# Editing a nanobody against archaeal SRP19

The target is the archaeal signal recognition particle 19 kDa protein (SRP19): MPDKSKIVIWPIYFDAARSRDEGRMVSREYAINEPNLDMIITASIKSGLKPEIEREKKHPKTWHKPEAAGRILVAKKGSKSATLKKIAGSLKMKYKKQATGKRG

The starting nanobody, numbered sequentially along its chain: QVQLVQSGGGLVQAGGSLRLSCAASVRLSNIYIMGWYRQAPGKQRELVADITYDGDTDYADSGKGRFTISRDNAKNTVYLQMNRLKPEDTAVYYCHAYLNSKPIREAWGQGTQVTVSS

This is the structural model for those sequences.
């Protein structure tokens, strides 16, 4: 049976400006400012995942923000929480550096 | 389809330097991650260095401090400068890219031999 458990991951899961009620799914320690789809795609690849991209999907809590559209699907690596923390770690390391140098 | 064309490589004495080049058939901004892997006889292919679409670099411990990855967007080319080469660096080096496509696709260069003699 080819049944692989996959999780849906939205950029808002990592958004430091959102409460958990507003869709953040990692602690603020692991969150970043202004996450977007390309950031989470890159971070998931660096974490050893193979993301499936769904650019046109809209989250109910961000449907009014076209720049927040899109999601990825990844196979779990351990628990869902562990998978999200792995991605968040990669995001935090990269975009702390980028925020100091390339704000446009 | 995206093509990655490698150049550089060859035979060099220990302590020498080589510069590997990898030209992409698309703009580098259309590539999420690009870099090099290497494979020595009897060993698994391993990451050497990569660079993300936004310029962040990552290096394997084996080459850290000796190797530098860079890119030239005007030439759609990524470079690996390898200094202070050791016989242990002998391997086939493969350019690799994760493409900004739907679905994400991988592309591999043809490979180039680097041989470091003592």
């Amino acid at each position: 049976m080819p049944d692989k458990s996959k999780i849906v991951i939205w950029p808002i899961y990592f958004d430091a400006a959102r409460s958990r009620d507003e869709g953040r799914m990692v602690s603020r320690e692991y969150a970043i400012n202004e996450p977007n789809l390309d950031m989470i795609i890159t971070a998931s690849i660096k974490s050893g995942l193979k993301p499936e991209i769904e650019r046109e999907k809209k989250h109910p809590k961000t449907w009014h923000k076209p720049e927040a559209a899109g999601r990825i699907l990844v196979a779990k690596k351990g628990s869902k929480s562990a998978t999200l923390k792995k991605i968040a770690g990669s995001l935090k390391m990269k975009y702390k550096k980028q925020a100091t140098g390339k704000r446009g | 389809q995206v093509q990655l064309v490698q150049s550089g490589g060859g035979l060099v004495q220990a302590g020498g330097s080589l510069r590997l080049s990898c030209a992409a058939s698309v703009r580098l901004s259309n590539i999420y991650i690009m870099g090099w892997y290497r494979q020595a006889p009897g060993k698994q292919r391993e990451l050497v260095a990569d660079i993300t679409y936004d310029g962040d670099t990552d290096y394997a411990d084996s080459g850290k401090g000796r190797f530098t990855i860079s890119r030239d967007n005007a030439k759609n080319t990524v470079y690996l400068q390898m200094n202070r080469l050791k016989p242990e660096d002998t391997a086939v080096y493969y350019c690799h890219a994760y493409l900004n496509s739907k679905p994400i696709r991988e592309a591999w260069g043809q490979g180039t031999q680097v041989t470091v003699s003592s």

All structures and outcomes here are computed predictions, with no experimental check.

## CDR1, CDR2 and the target helix

Problem: What happens if the nanobody changes tyrosine 32 to aspartate, tyrosine 98 to phenylalanine and isoleucine 104 to valine?

Solution: This variant is predicted to destabilize the complex greatly. All three original residues touch target Ile45, and Tyr32 in CDR1 also hydrogen bonds to target Asp38. An aspartate might repel that acid, but no reliable pose emerges to show it. The starting design remains the baseline, which changes only when a variant improves on it.

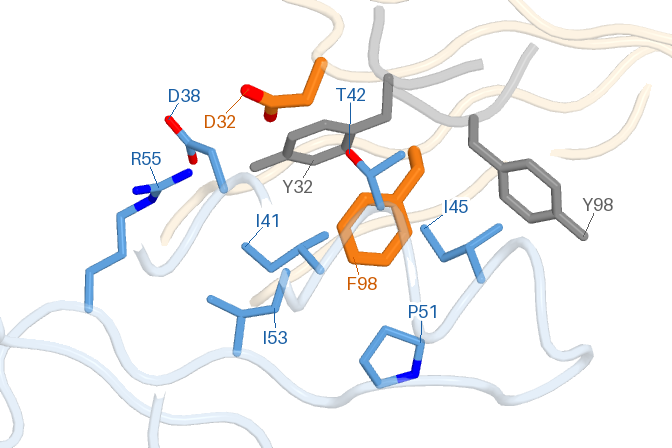
Tyrosine 32 to aspartate and tyrosine 98 to phenylalanine near target Asp38 and Ile45, with old side chains gray, new ones orange and target residues blue. Dashes in these pictures mark polar contacts in a single prediction; the description keeps to bonds found in a majority of the models.

Problem: How about tyrosine 32 to threonine with aspartate 58 to alanine?

Solution: The pair is predicted to destabilize the complex. Threonine is much shorter than the ring that covers target Asp38, Ile41 and Ile45, and alanine cannot keep CDR2's Asp58 salt bridge to target Lys46. With the pose uncertain, either loss could be responsible.

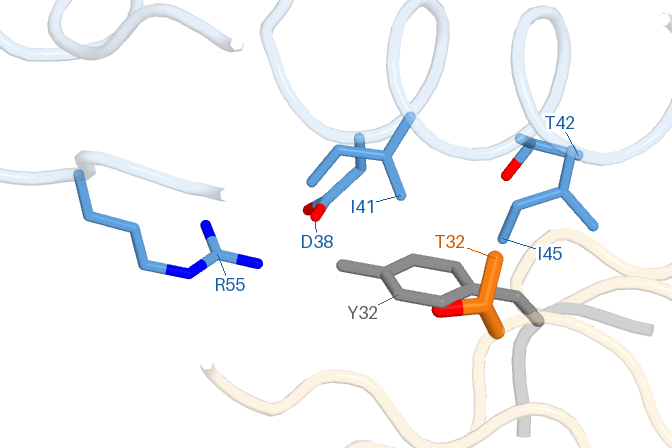
Tyrosine 32 to threonine beside target Asp38, Ile41 and Ile45.

Problem: Can CDR2 take tyrosine 53 to histidine and aspartate 58 to leucine?

Solution: The prediction is a less stable complex, with no dependable pose. Histidine shrinks the ring resting on target Asp38, while leucine removes a charge facing target Lys46. That charge is a suspect again, though not tested alone.

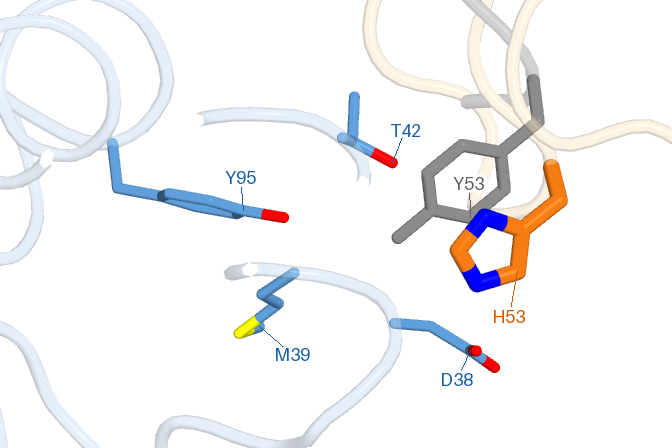
Tyrosine 53 to histidine near target Asp38 and Met39.

Problem: What follows from isoleucine 33 to glutamine, tyrosine 53 to isoleucine and serine 101 to valine?

Solution: These edits are predicted to destabilize the complex. Ser101 has no lasting target contact, but Ile33 lies against target Ile45 and Lys46, and Tyr53 against target Asp38. A polar amide may suit Ile45 poorly, although the new contacts are unresolved.

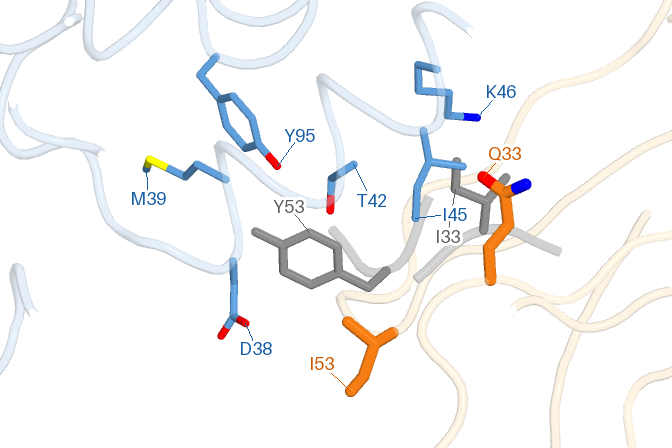
Isoleucine 33 to glutamine and tyrosine 53 to isoleucine near target Asp38, Ile45 and Lys46.

Problem: What about tyrosine 32 to leucine with isoleucine 104 to valine?

Solution: Predicted stability is about unchanged, so the baseline stays. Leu32 keeps only target Ile41 of the tyrosine's partners, and Val104 touches target Ile53 in place of Ile45 and Pro51. Meanwhile, the nanobody's Asp54 gains a salt bridge to target Lys94 and its Asp56 settles against that lysine, perhaps compensating. The Tyr32 hydrogen bond looks dispensable.

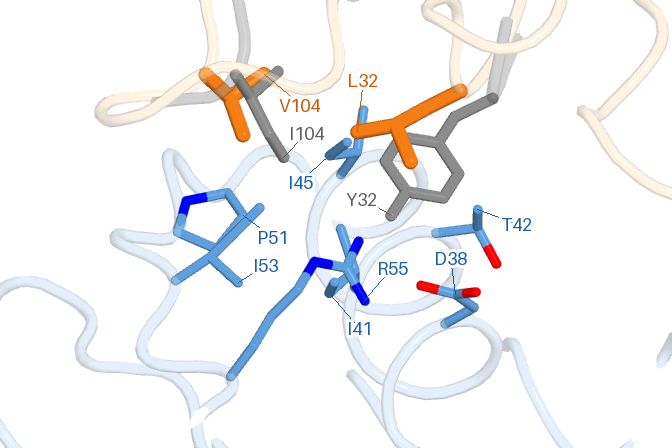
Tyrosine 32 to leucine and isoleucine 104 to valine among target Ile41, Ile45 and Ile53.

Problem: How does the nanobody fare with isoleucine 33 to histidine, aspartate 50 to methionine and tyrosine 98 to arginine?

Solution: A large destabilization is predicted, and the pose is unreliable. Methionine cannot form Asp50's salt bridge to target Lys46. The other edits put polar or charged groups where Ile33 and Tyr98 meet target Ile45, plausibly a poor match for its hydrocarbon surface.

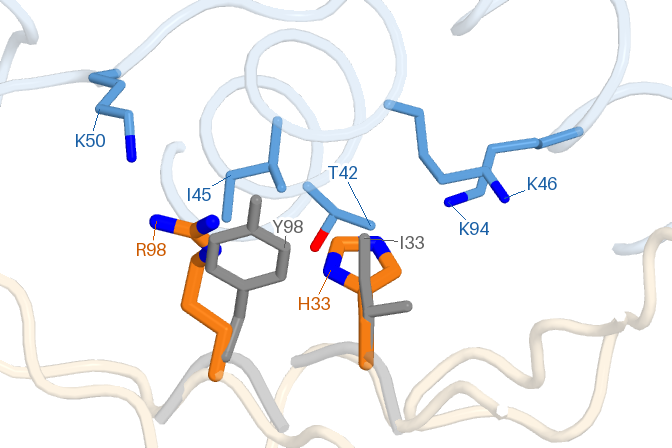
Isoleucine 33 to histidine and tyrosine 98 to arginine, overlaid on the baseline pose near target Ile45 and Lys46.

## CDR3 and the charged contacts of CDR2

Problem: What comes of aspartate 56 to serine, asparagine 100 to tyrosine and lysine 102 to arginine?

Solution: The complex is predicted to be about as stable as before, and the edits are not kept. In CDR3, Tyr100 lies against target Arg55, which asparagine only grazes, and Arg102 turns a faint contact with target Glu56 into a salt bridge. Ser56 brushes target Lys94 as aspartate does. The added contacts bring no clear net gain.

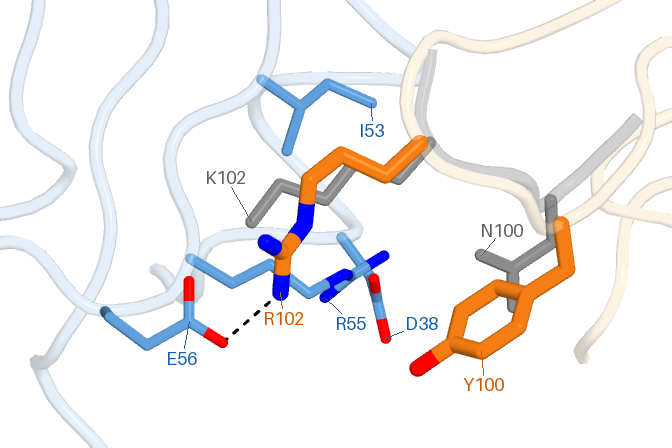
Lysine 102 to arginine and asparagine 100 to tyrosine near target Arg55 and Glu56.

Problem: What if we change isoleucine 33 to glutamate, aspartate 50 to glutamate and aspartate 58 to tyrosine?

Solution: Together they are predicted to destabilize the complex severely. Of the two acids paired with target Lys46, one lengthens and the other is lost. Glu33 may also force a charge against target Ile45, but no trustworthy pose separates these possibilities.

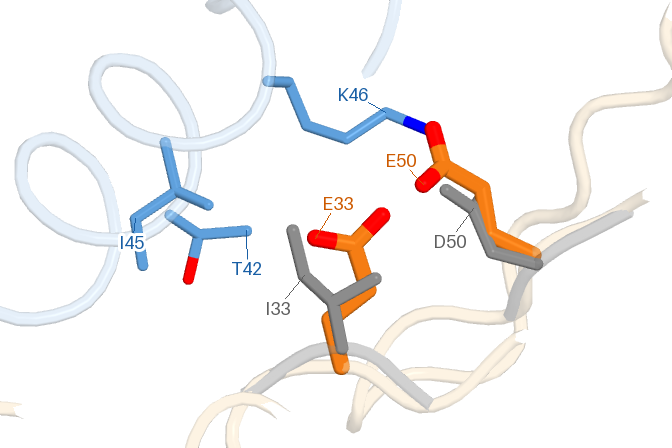
Isoleucine 33 to glutamate and aspartate 50 to glutamate, overlaid on the baseline pose near target Ile45 and Lys46.

Problem: And aspartate 58 to glutamate, serine 101 to threonine and lysine 102 to arginine?

Solution: This variant is predicted to stabilize the complex and becomes the baseline. Glu58 keeps the salt bridge to target Lys46, Thr101 now brushes target Ile53, and Arg102 grazes target Ile53, Glu54 and Arg55. The nanobody's Asp56 rests against target Lys94, while its Glu106 loses a salt bridge to target Lys50. These modest shifts do not clearly explain the gain.

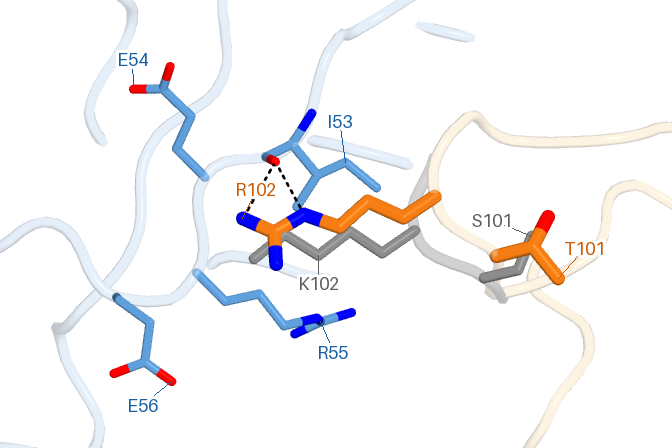
Lysine 102 to arginine and serine 101 to threonine beside target Ile53, Glu54 and Arg55.

Problem: What is the effect of asparagine 100 to aspartate with isoleucine 104 to valine?

Solution: The model predicts a much less stable complex and gives no dependable pose. Valine trims a side chain touching target Ile45, Pro51 and Ile53, yet an acid would seem to suit target Arg55, which Asn100 grazes. The contacts do not account for so large a drop.

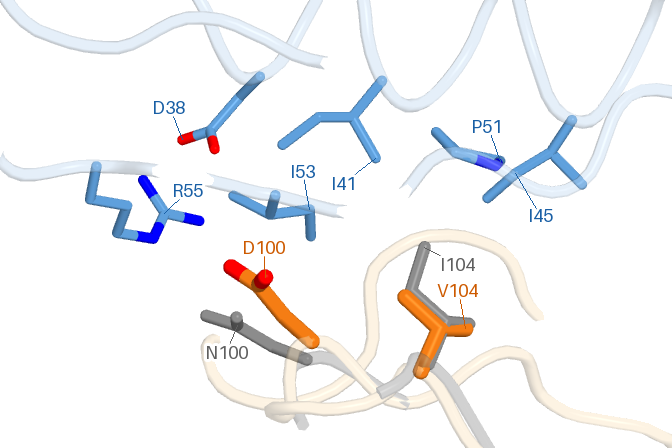
Isoleucine 104 to valine and asparagine 100 to aspartate, overlaid on the baseline pose near target Ile45, Ile53 and Arg55.

## CDR2 and its neighbours

Problem: How do isoleucine 33 to tyrosine, tyrosine 53 to asparagine and aspartate 54 to glutamate play out?

Solution: They are predicted to destabilize the complex strongly. In the baseline, Ile33 fits against target Thr42, Ile45 and Lys46, Tyr53 lies on target Asp38 and hydrogen bonds to the target's Met39 backbone, and Asp54 touches target Tyr95. A ring at 33 may crowd the helix while Asn53 falls short, though the pose is too uncertain to tell.

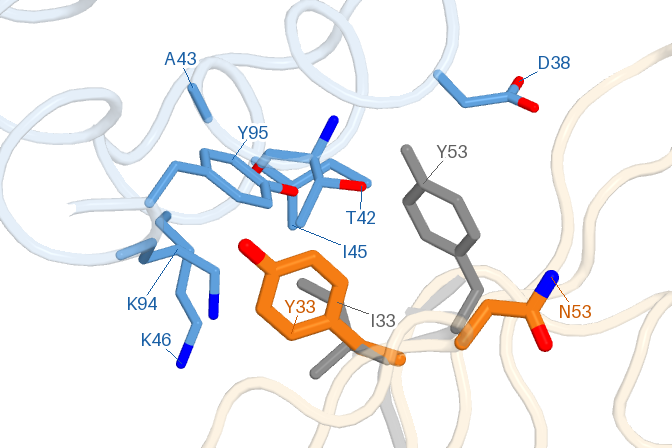
Isoleucine 33 to tyrosine and tyrosine 53 to asparagine, overlaid on the baseline pose near target Asp38, Thr42 and Ile45.

Problem: What about aspartate 50 to asparagine, tyrosine 53 to glycine and arginine 102 to lysine?

Solution: Predicted stability falls sharply, and no reliable pose remains. Asparagine keeps Asp50's shape but lacks the charge for target Lys46, and glycine removes the whole ring from target Asp38. These seem likelier causes than replacing Arg102, whose contacts are light.

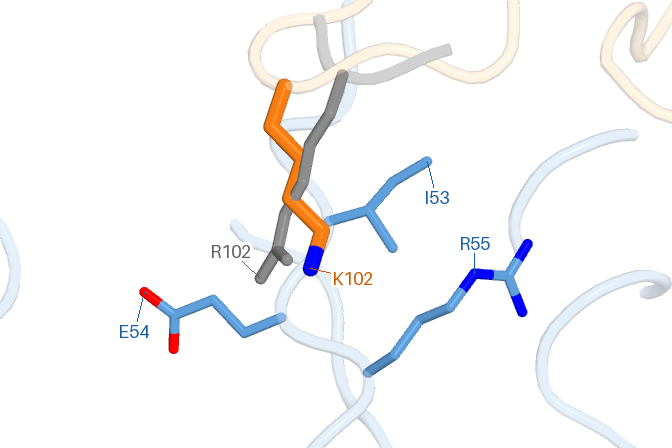
Arginine 102 to lysine beside target Ile53, Glu54 and Arg55.

Problem: Where do aspartate 56 to serine, glutamate 58 to aspartate and isoleucine 104 to valine lead?

Solution: The combination is predicted to destabilize the complex. Asp58 still pairs with target Lys46, but Ser56 only skims target Lys94, and Val104 keeps target Pro51 while losing Ile45 and Ile53. Thinner packing in both places may explain the decline.

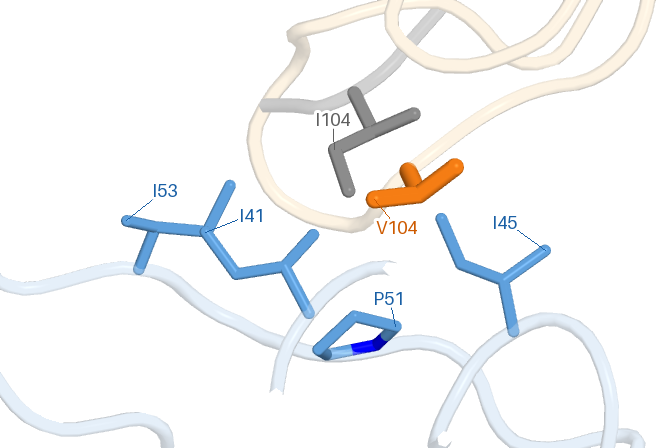
Isoleucine 104 to valine near target Ile45, Pro51 and Ile53.

Problem: What results from tyrosine 32 to asparagine, aspartate 50 to threonine and tyrosine 53 to phenylalanine?

Solution: A major loss of stability is predicted, with the pose unresolved. Baseline Tyr32 touches target Asp38, Ile41 and Ile53 and hydrogen bonds to target Arg55, a span asparagine probably cannot cover. Thr50 has no charge for target Lys46, and Phe53 has no hydroxyl for the target's Met39 backbone.

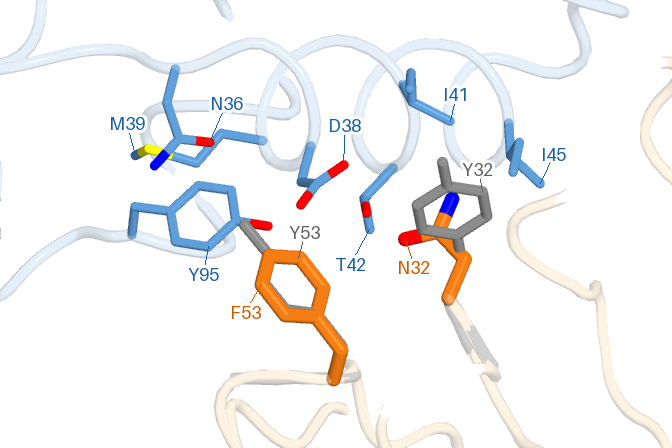
Tyrosine 32 to asparagine and tyrosine 53 to phenylalanine, overlaid on the baseline pose near target Asp38, Met39 and Ile41.

## The target strand and helix face

Problem: What happens with tyrosine 32 to leucine, asparagine 100 to aspartate and proline 103 to arginine?

Solution: This variant is predicted to stabilize the complex greatly and is the new baseline. Leu32 keeps only target Ile41, while Asp100 turns a glancing contact with target Arg55 into a salt bridge. Arg103 pairs with target Glu52 despite the like charge of nearby target Lys6, whereas proline has no lasting contact.

In CDR2, Asp54 gains a salt bridge to target Lys94, Thr52 trades packing on target Thr42 for a hydrogen bond to that lysine, and Tyr53 picks up Thr42. The new charge pairs probably help, but Asp100 also appears in an earlier, much poorer variant, so its value seems to depend on its neighbours.

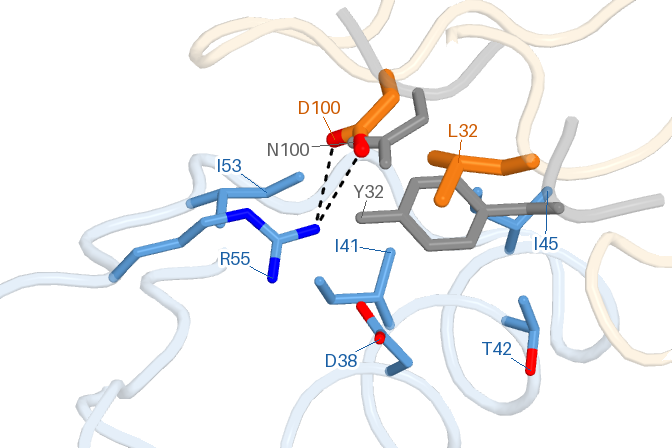
Tyrosine 32 to leucine and asparagine 100 to aspartate near target Ile41 and Arg55.

Problem: What do isoleucine 104 to valine and arginine 105 to glutamate do?

Solution: The pair is predicted to stabilize the complex, and both edits carry forward. Val104 keeps all of isoleucine's partners, target Ile45, Pro51 and Ile53, and neither residue at 105 holds a target contact. The contacts leave the gain unexplained, and valine's mixed history argues against crediting it alone.

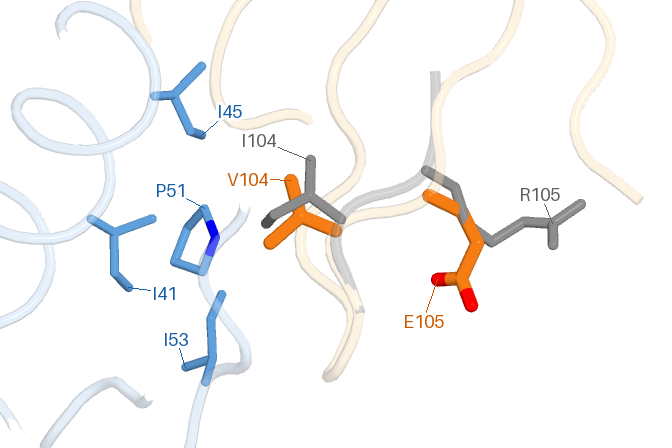
Isoleucine 104 to valine and arginine 105 to glutamate, with target Ile45, Pro51 and Ile53.

Problem: How about leucine 32 to glycine, tyrosine 53 to arginine and arginine 103 to valine?

Solution: These are predicted to destabilize the complex heavily. The pose shifts, Gly32 loses target Ile41, and Val103 gives up the salt bridge to target Glu52. Arg53 replaces packing on target Asp38 and Thr42 with a salt bridge to Asp38, but approaches the like-charged target Arg55. The nanobody's Asp50 and Glu58 take over target Lys94 from Asp54, and Val104 gains a backbone hydrogen bond to target Pro51. Apparently these gains cannot offset the losses.

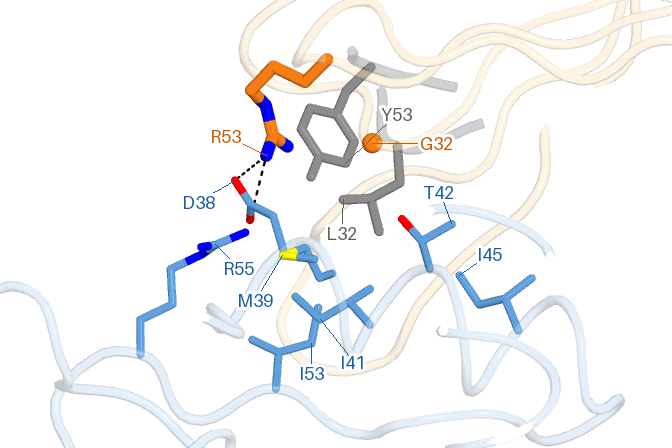
Tyrosine 53 to arginine and leucine 32 to glycine near target Asp38, Ile41 and Arg55.

Problem: What follows from aspartate 56 to serine with arginine 103 to proline?

Solution: The complex is predicted to become far less stable. Ser56 loosens the contact with target Lys94, and Pro103 merely grazes target Pro51 instead of pairing with target Glu52. Leu32 gains target Ile45, but Tyr53 leaves target Thr42, and salt bridges from Asp54 to target Lys94 and from Arg102 to target Glu52 disappear. Since Ser56 is tolerated in one earlier variant, losing Arg103 may matter more, though neither is tested alone.

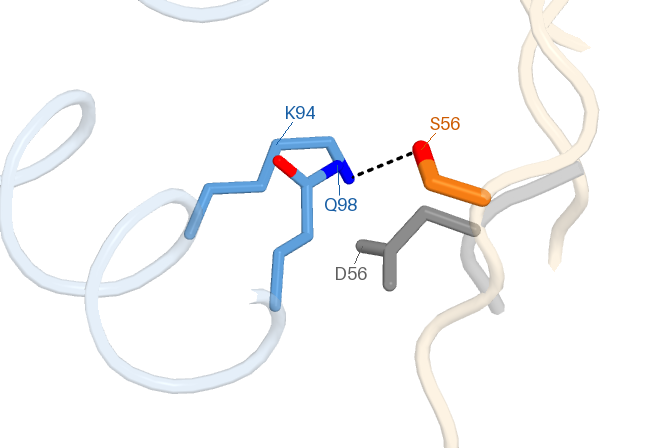
Aspartate 56 to serine beside target Lys94 and Gln98.

## What this target wants

The best design carries Leu32, Glu58, Asp100, Thr101, Arg102, Arg103, Val104 and Glu105. It has a confidently modelled interface and is predicted to form a far more stable complex than the start.

Its sequence: QVQLVQSGGGLVQAGGSLRLSCAASVRLSNILIMGWYRQAPGKQRELVADITYDGDTEYADSGKGRFTISRDNAKNTVYLQMNRLKPEDTAVYYCHAYLDTRRVEEAWGQGTQVTVSS

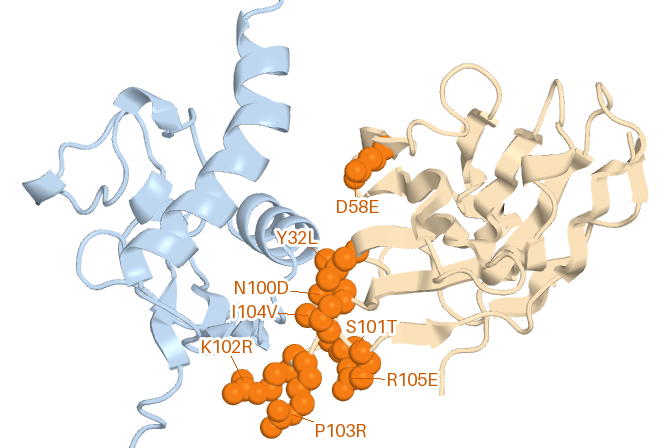
The final complex, with the target pale blue, the nanobody pale orange and side chains that differ from the start as orange spheres.

The predictions favor a hydrophobic centre. Leu32 meets target Ile41, Ile33 covers target Thr42 and Ile45, Tyr98 rests on target Ile45, and Val104 touches target Ile45, Pro51 and Ile53. Beside them, Tyr53 lies across target Asp38 and Thr42.

Around that centre, they favor complementary charges. Asp50 and Glu58 pair with target Lys46, Asp54 and Asp56 meet target Lys94, and Asp100 pairs with target Arg55. Arg102 and Arg103 both reach target Glu52, and Arg102 adds a salt bridge to target Glu54 and a backbone hydrogen bond to target Ile53.

They disfavor small or short polar residues at nanobody position 32, replacing Ile33, Asp50, Tyr53 or Tyr98, removing the acid at 58, and giving up Arg103 once it is in place. Every variant combines edits, so these preferences are inferences about combinations, and the effects at 100 and 104 appear especially dependent on context.